# Mutating a minibinder against a bacterial acyl-CoA dehydrogenase/oxidase C-terminal domain-containing protein

Target: MPVPRRDRLGAEGQGKDIIYHGVSPVYLIGLGAAWHGVARGALATVTQYALGTVHRDFDRRLADYQVLRQQLGEAKVLVESLRPWQAALAEQLDELQAAGRPQGELLMPLTEFKVHAAEVANKVARLALDVSGGYGYRRGPLERAFRDARAAIGMGPSNNIAREWIGKSLVGLPLELFEAGGE

Starting binder, 73 residues: MSDPMEEFRRLARLIFTGNYEEAGEEIVELARRNPKDFAELMMEDFTDAEDALQFVAILGIGFQKDEERRRRR

A model of the two together, with the target as the first chain:
């Protein structure tokens, strides 16, 4: 959907920034949900690693160190911030569909969720690598989560662009999506 | 009415055989029909996804095709 608002987008240059596959509300919740899943998977994986890994010299699991528990707790808080937010937005999208109302009414809340989900995935993936040390850099779930989460920041719209959109909306300025509705 | 598991199996077959444009279009149709179920499936699939970036790319192709179709009307 990168060019859904022809009359608004016509004021900008042609064809620029078509790298977005639309500001479709459904696409945004899909991306946010995907990054939510990545964060869940990374946390679950590193938690099991911390429970199962014994530091032989001190007869302690990684989970038995206070600093590592603090990092796991931080990651848990971040992941849990996504669950109720995603559920509420998804339900609101269903309600708009059932009422025959345009889902674009949720465009900014969904953009906010996508930005946050990508940030959470990044933070959780980094914490998981920190807790797991060298294990996290081996081919496997944590290494994949880290690479996927890093890419999430730049996927359409990038978090920097999305934040500017949210700011415009907040202060009452019109959104001029840089998709080429113009021409 | 479609069985959700049958829809999932059909989608998996499209992706496995390299039919990425059709797979993307199927994902978009499922998402528009039931956004809540779509979000749950996305989150579940990406909890243990092996190729998350490929799947997101397929999703983007589907939405791009859907937008092109809607603009031509």
């Amino acid at each position: 959907m990168p060019v859904p608002r022809r009359d608004r987008l016509g004021a900008e240059g042609q064809g620029k920034d078509i790298i977005y596959h639309g500001v479709s509300p459904v696409y945004l919740i899909g991306l946010g949900a995907a990054w939510h899943g990545v964060a869940r998977g990374a946390l679950a994986t590193v938690t099991q690693y911390a429970l199962g890994t014994v530091h032989r010299d001190f007869d302690r699991r990684l989970a038995d160190y206070q600093v590592l528990r603090q990092q796991l707790g931080e990651a848990k808080v971040l992941v849990e911030s996504l669950r109720p937010w995603q559920a509420a937005l998804a339900e609101q999208l269903d309600e708009l569909q059932a009422a025959g109302r345009p889902q674009g009414e949720l465009l900014m809340p969904l953009t906010e969720f996508k930005v946050h989900a990508a940030e959470v995935a990044n933070k959780v993936a980094r914490l998981a690598l920190d807790v797991s040390g060298g294990y996290g850099y081996r081919r496997g779930p944590l290494e994949r989560a880290f690479r996927d989460a890093r890419a999430a920041i730049g996927m359409g719209p990038s978090n920097n662009i999305a934040r500017e959109w949210i700011g415009k909306s907040l202060v009452g300025l019109p959104l001029e999506l840089f998709e080429a509705g113009g021409e | 009415m479609s069985d959700p598991m049958e829809e999932f199996r059909r989608l998996a077959r499209l992706i496995f055989t390299g039919n990425y444009e059709e797979a993307g279009e199927e994902i978009v149709e499922l998402a528009r029909r039931n956004p809540k179920d779509f979000a749950e499936l996305m989150m579940e699939d990406f909890t243990d996804a092996e190729d998350a970036l490929q799947f997101v790319a397929i999703l983007g192709i589907g939405f791009q095709k859907d937008e092109e179709r809607r603009r031509r009307r």

Every structure and outcome here comes from computer prediction, with nothing measured in a lab.

## Design 1: M42Q and A52V

With M42Q and A52V, predicted affinity falls sharply, so the starting binder remains the parent. Its Met42 rests on target Gly30, and its Ala52 grazes target Asp148. The mutant has no reliable pose to show which change matters.

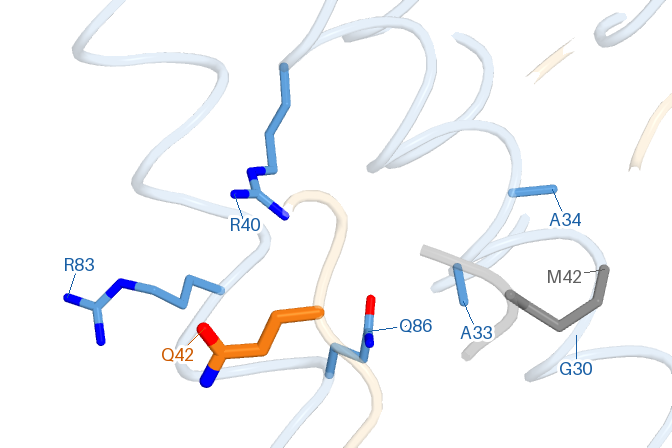
M42Q laid onto the parent's pose near target Gly30, Ala33 and Ala34, with the old side chain gray, the new orange and target residues blue. These views use one predicted model apiece and draw its polar contacts as dashes; the text counts only contacts that most of the models share.

## Design 2: F63Y and Q64R

F63Y and Q64R loosen the binder's modelled grip. Phe63, in helix 4, lies against target Val26 and Tyr27, while Gln64 has no steady partner. An added hydroxyl may suit that greasy patch poorly, but the mutant's placement is uncertain.

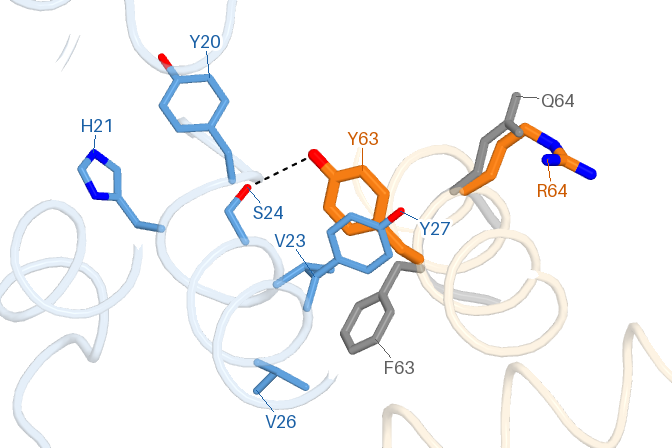
F63Y and Q64R near target Ser24, Val26 and Tyr27.

## Design 3: G24A and M43Y

G24A and M43Y are predicted to favor complex formation strongly, and this becomes the parent. Binder position 24 makes no lasting contact either way. In helix 3, Tyr43 keeps methionine's contacts with target Ala33, His36 and Arg40, adding Gly37 and a backbone hydrogen bond with Arg40.

The broad ring plausibly covers this surface better, though Ala24 could also steady helix 2. The pose shifts too, bringing binder Met42 against target Ala34.

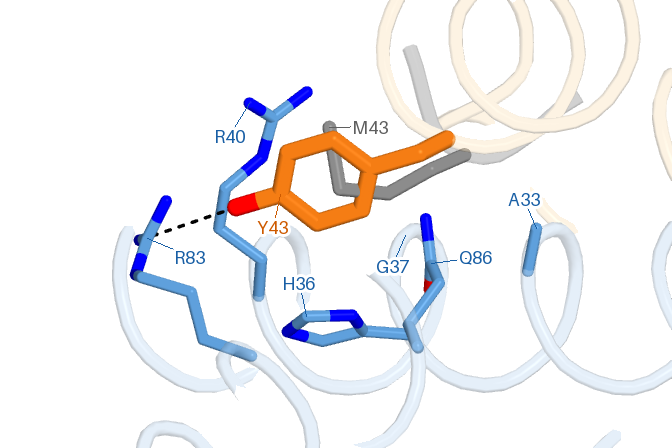
M43Y beside target Ala33, His36, Gly37 and Arg40.

## Design 4: M1S and M42Q

The verdict on M1S and M42Q is much poorer predicted binding, with no dependable pose. Binder Met1 has no steady contact, whereas Met42 covers target Gly30, Ala33 and Ala34. A polar amide may fit those small nonpolar residues less readily.

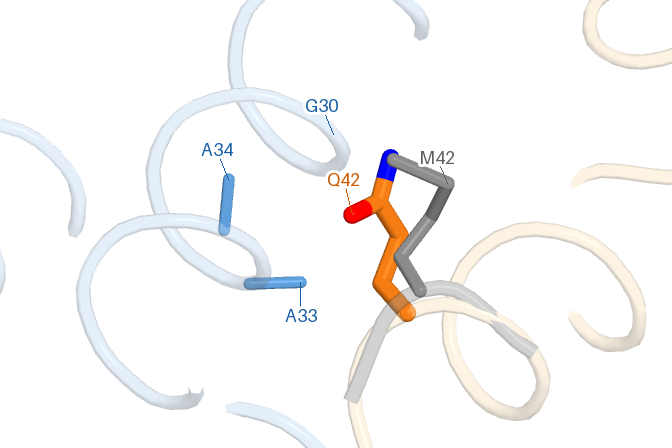
M42Q with target Gly30, Ala33 and Ala34.

## Design 5: N34D and R71G

The N34D and R71G variant is expected to bind far less tightly than the parent, and cannot be placed with confidence. Binder Asn34 brushes target Asp94, so aspartate could bring charge repulsion. Glycine removes the Arg71 side chain that hydrogen-bonds to the backbone of target His21.

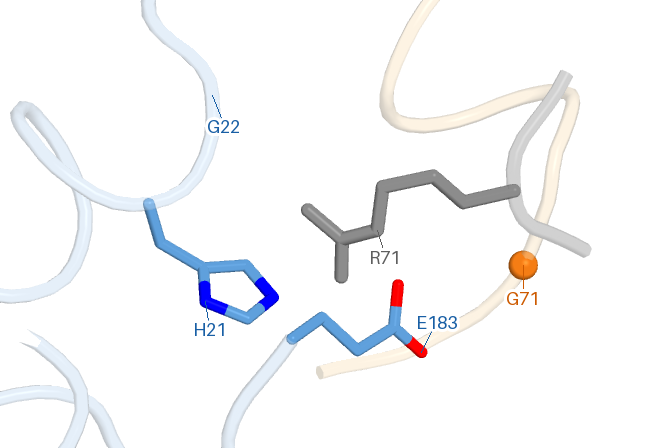
R71G laid onto the parent's pose near target His21 and Gly22.

## Design 6: A49G and L53I

Predicted affinity rises with A49G and L53I, and both carry forward. Binder loop residue 49 gives up target Val38 and Asp148, and now just skims Arg144. In helix 4, Ile53 retains leucine's contacts with target Asp148 and Met155 and adds Trp35 and Ala151. Isoleucine's shape may fit this largely hydrophobic patch better, or glycine may let the loop settle.

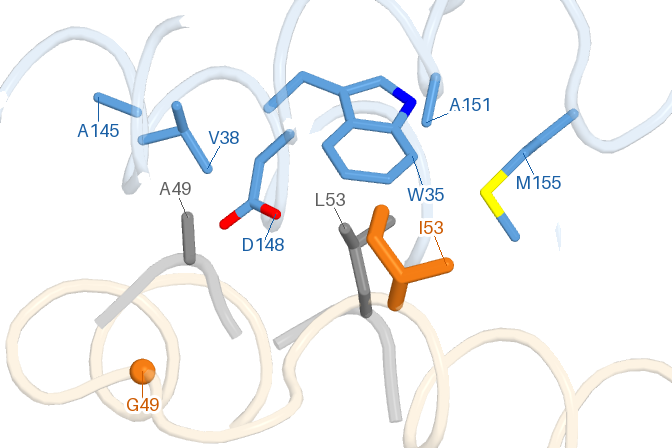
L53I and A49G among target Trp35, Val38, Asp148, Ala151 and Met155.

## Design 7: E44W and F46M

E44W and F46M greatly weaken the modelled hold. Binder Trp44 leans on target Arg40, which glutamate hardly reached. Met46 keeps target Ala34 but loses phenylalanine's contact with Val38. Losing the ring, or an acid near Arg40, may outweigh the new packing.

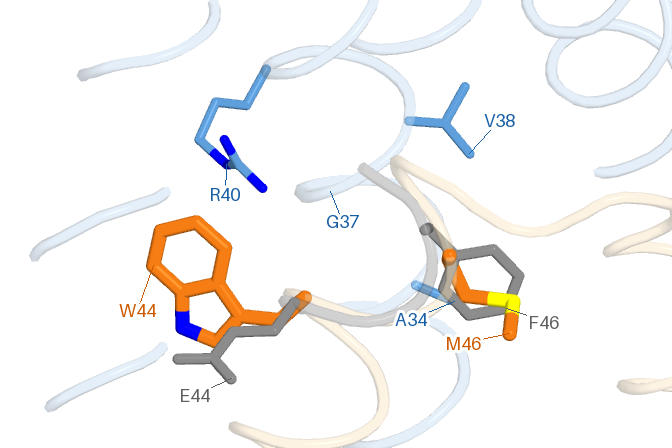
F46M and E44W facing target Ala34, Val38 and Arg40.

## Design 8: R33H and P35H

Relative to the parent, R33H and P35H seem to disfavor the predicted complex. Yet binder His33 gains a hydrogen bond to target Gln97, and His35 adds Val26 and hydrogen bonds with Asp94 to proline's packing. Elsewhere, binder Lys36 loses its salt bridge to target Glu91, and Arg32 its bond to target Gln103. Those losses may outweigh the gains.

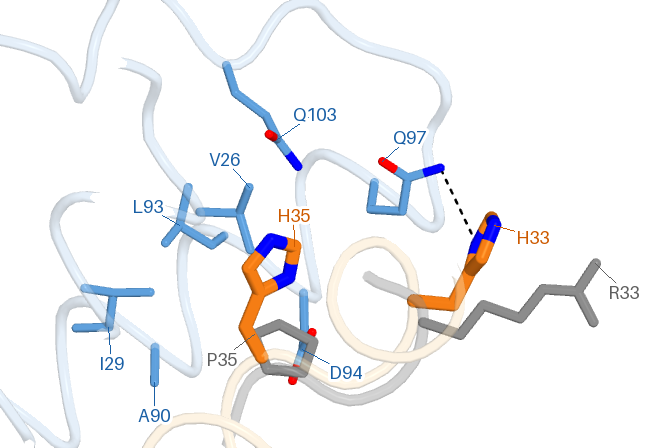
P35H and R33H near target Val26, Leu93, Asp94 and Gln97.

## Design 9: E50K and A52V

E50K and A52V come out with improved predicted binding, making a new parent. Binder position 50 has no steady contact before or after. Val52 packs against target Trp35 and Asp148, where alanine only grazed the latter. Filling that space is a plausible benefit, though the charge reversal could contribute. A52V also appears in design 1, with a different parent and companion mutation.

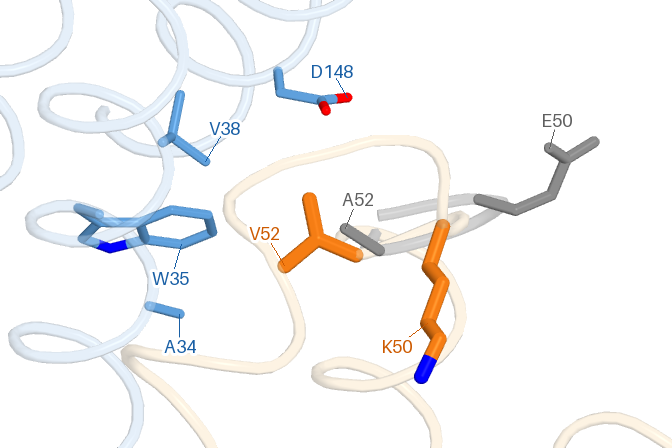
A52V and E50K near target Trp35 and Asp148.

## Design 10: G49A and V56A

A binder carrying G49A and V56A is predicted to bind much less tightly. Restored Ala49 only brushes target Trp35 and Val38. Ala56 keeps valine's backbone hydrogen bond with target Tyr27 but loses Leu31 and Met155. Binder Val52 and Ile53 shed contacts too, suggesting that this stretch packs as a unit.

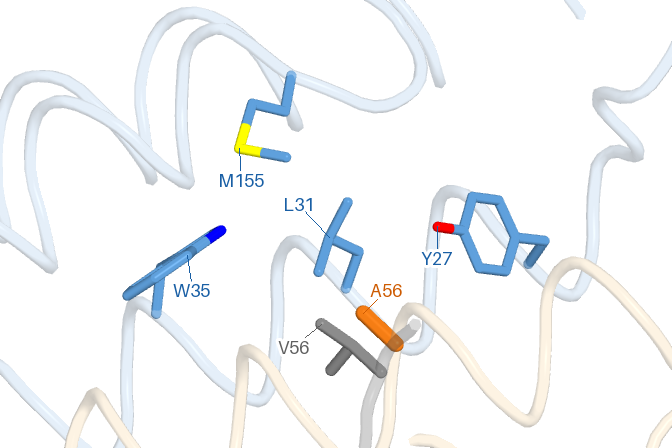
V56A beside target Tyr27, Leu31, Trp35 and Met155.

## Design 11: M42E and K50L

Computed affinity drops steeply with M42E and K50L, and no trustworthy pose emerges. Binder Lys50 has no regular partner. Glutamate at 42 would press a charge onto target Gly30, Ala33 and Ala34, which offer nothing to balance it.

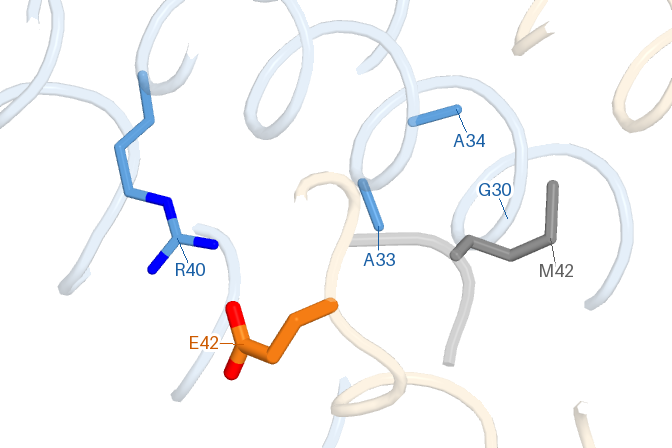
M42E laid onto the parent's pose by target Gly30, Ala33 and Ala34.

## Design 12: R32Y and M42Q

R32Y and M42Q leave the predicted grip far looser. Binder Tyr32 touches target Val26, and its backbone hydrogen bond moves from target Gln103 to Gln97. Binder Gln42 keeps target Gly30 but loses Ala33 and Ala34, so thinner packing may contribute.

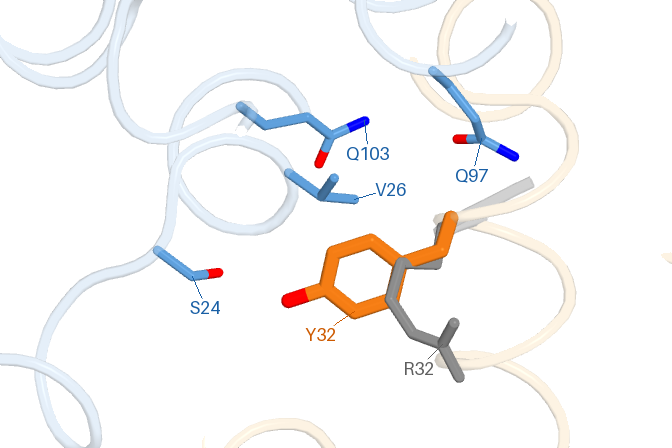
R32Y near target Ser24, Val26, Gln97 and Gln103.

## Design 13: R32Y and V56N

In the model, R32Y and V56N disfavor complex formation. Binder Tyr32 retains the bond to target Gln103, packs against it and Val26, and hydrogen-bonds to Ser24. Asn56 keeps valine's contacts. The contacts alone do not explain the decline.

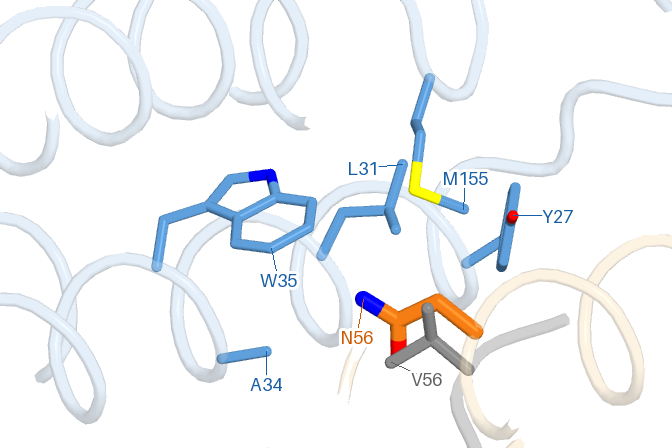
V56N among target Tyr27, Leu31 and Met155.

## Design 14: M42Q and V56N

The net result of M42Q and V56N is about the same predicted binding, and the parent stays. Binder Gln42 holds target Gly30, Ala33 and Ala34 this time, while Asn56 keeps target Tyr27 and Leu31 but loses Met155. Glutamine can therefore fit at 42 in some settings. The comparison casts suspicion on R32Y in designs 12 and 13, without isolating it.

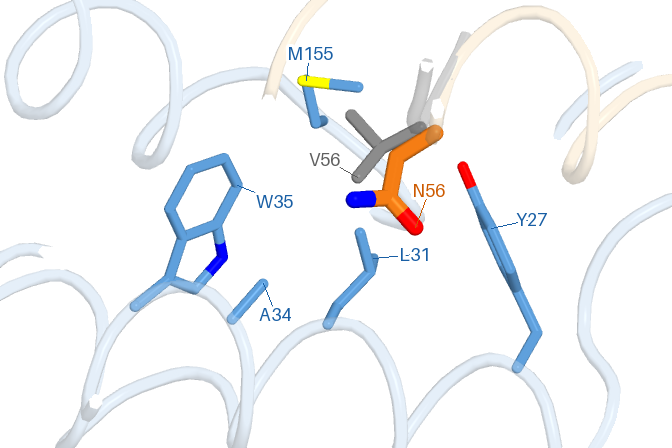
V56N with target Tyr27, Leu31, Trp35 and Met155.

## Design 15: P35N and V56I

The P35N and V56I variant is expected to bind far more weakly, and its pose is unresolved. Binder Pro35 sits on target Leu93 and Asp94, and its rigidity may help start helix 3. Isoleucine at 56 might crowd target Leu31 and Met155.

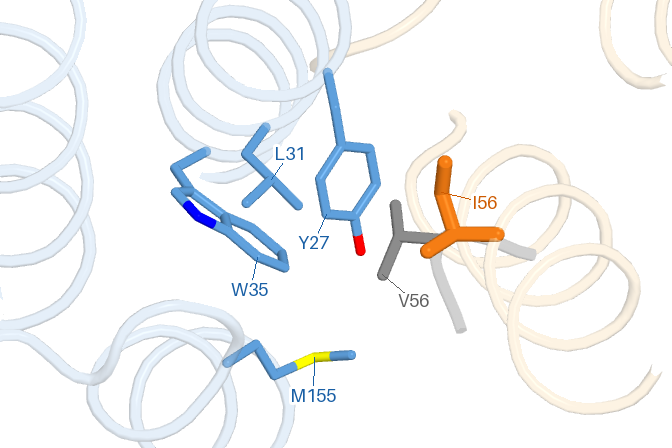
V56I laid onto the parent's pose near target Leu31 and Met155.

## Design 16: K36L and E67A

Predicted affinity is sharply down with K36L and E67A. Binder Leu36 still touches target Ala90 and Asp94, but loses lysine's salt bridge with Glu91 and the backbone hydrogen bond with Asp94. Binder position 67 trades target Ser24 for His21. That acidic patch probably prefers a positive partner.

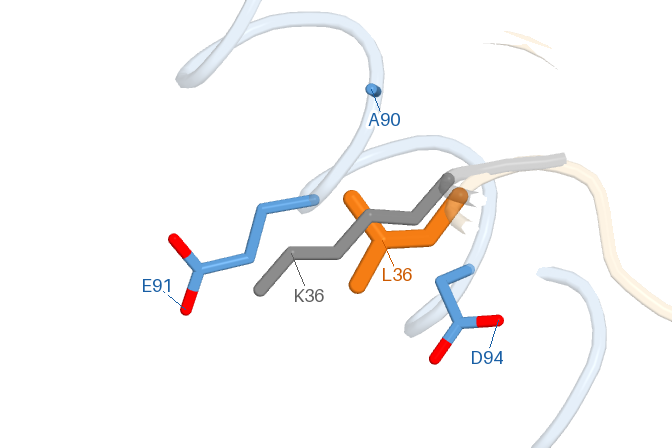
K36L facing target Ala90, Glu91 and Asp94.

## Design 17: M42L and L59M

M42L and L59M slacken the computed grip. Binder Met59 packs against target Tyr27 and Leu31, where leucine only skimmed Tyr27. Leu42, however, keeps just target Gly30. A branched side chain may struggle to lie across Ala33 and Ala34 as well.

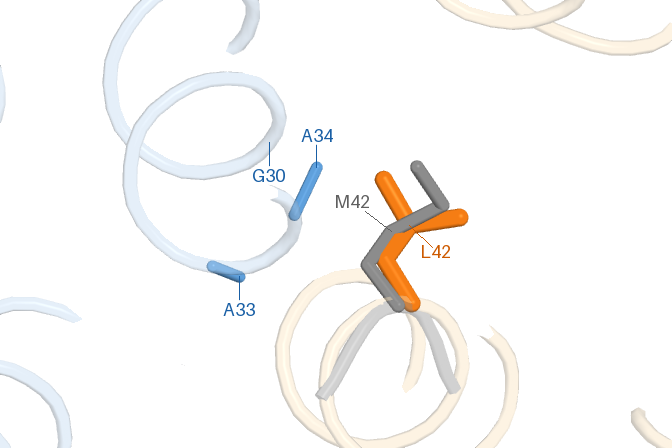
M42L by target Gly30, Ala33 and Ala34.

## Design 18: F38V and D48S

F38V and D48S are predicted to disfavor the complex strongly, leaving no convincing pose. Binder Asp48 makes no steady contact, but Phe38 covers target Val26 and Gly30. Valine is probably too short to fill the space over that glycine.

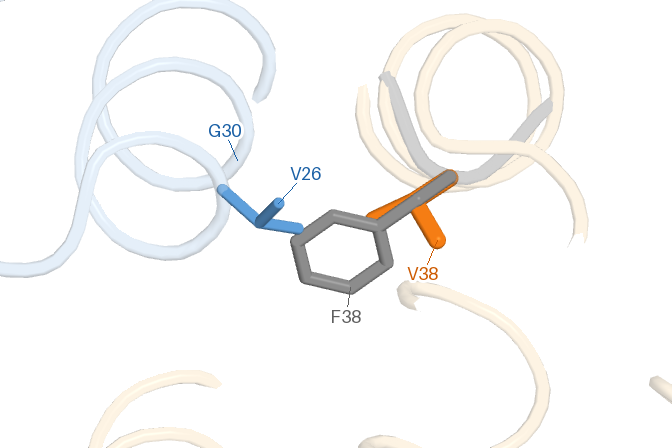
F38V near target Val26 and Gly30.

## The best design and what this target wants

Design 9 is the best overall, with a confidently modelled interface and far better predicted binding than the start. It carries G24A, M43Y, A49G, E50K, A52V and L53I.

Its sequence: MSDPMEEFRRLARLIFTGNYEEAAEEIVELARRNPKDFAELMYEDFTDGKDVIQFVAILGIGFQKDEERRRRR

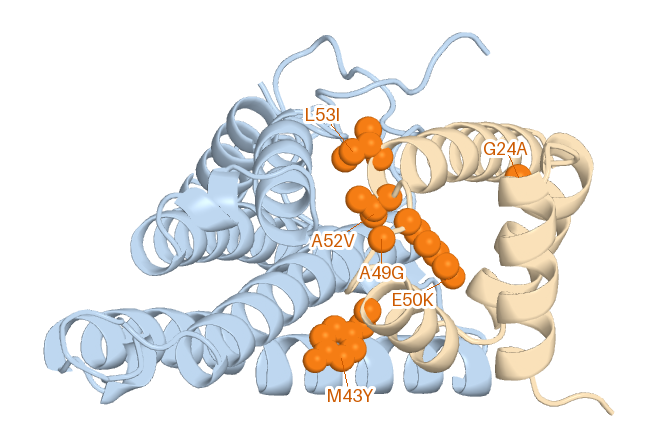
The final complex, with the target pale blue, the binder pale orange and side chains that differ from the start as orange spheres.

Because mutations come in pairs, preferences at single positions are inferences. The predictions favor large side chains on binder helix 3 covering the target's small residues: Phe38 over Val26 and Gly30, Met42 over Gly30, Ala33 and Ala34, and Tyr43 reaching from Ala33 to Arg40. Position 42 seems to need an unbranched, uncharged side chain, with glutamine tolerated in only one pairing.

On binder helix 4, they favor compact hydrophobic residues, Val52, Ile53 and Val56, against target Leu31, Trp35 and Met155, with Gly49 in the preceding loop and Phe63 on target Val26 and Tyr27. At the edges, they favor keeping binder Arg32 by target Gln103, Pro35 on target Leu93, Lys36 paired with target Glu91, and Arg71 at the backbone of the target's Tyr20–His21 loop.

The modelled results argue against shrinking binder residues 38 or 56, putting a charge at 42, or replacing Phe46, Pro35 or Lys36. Extra local contacts are not enough, since several designs gain them and are still predicted to bind less well.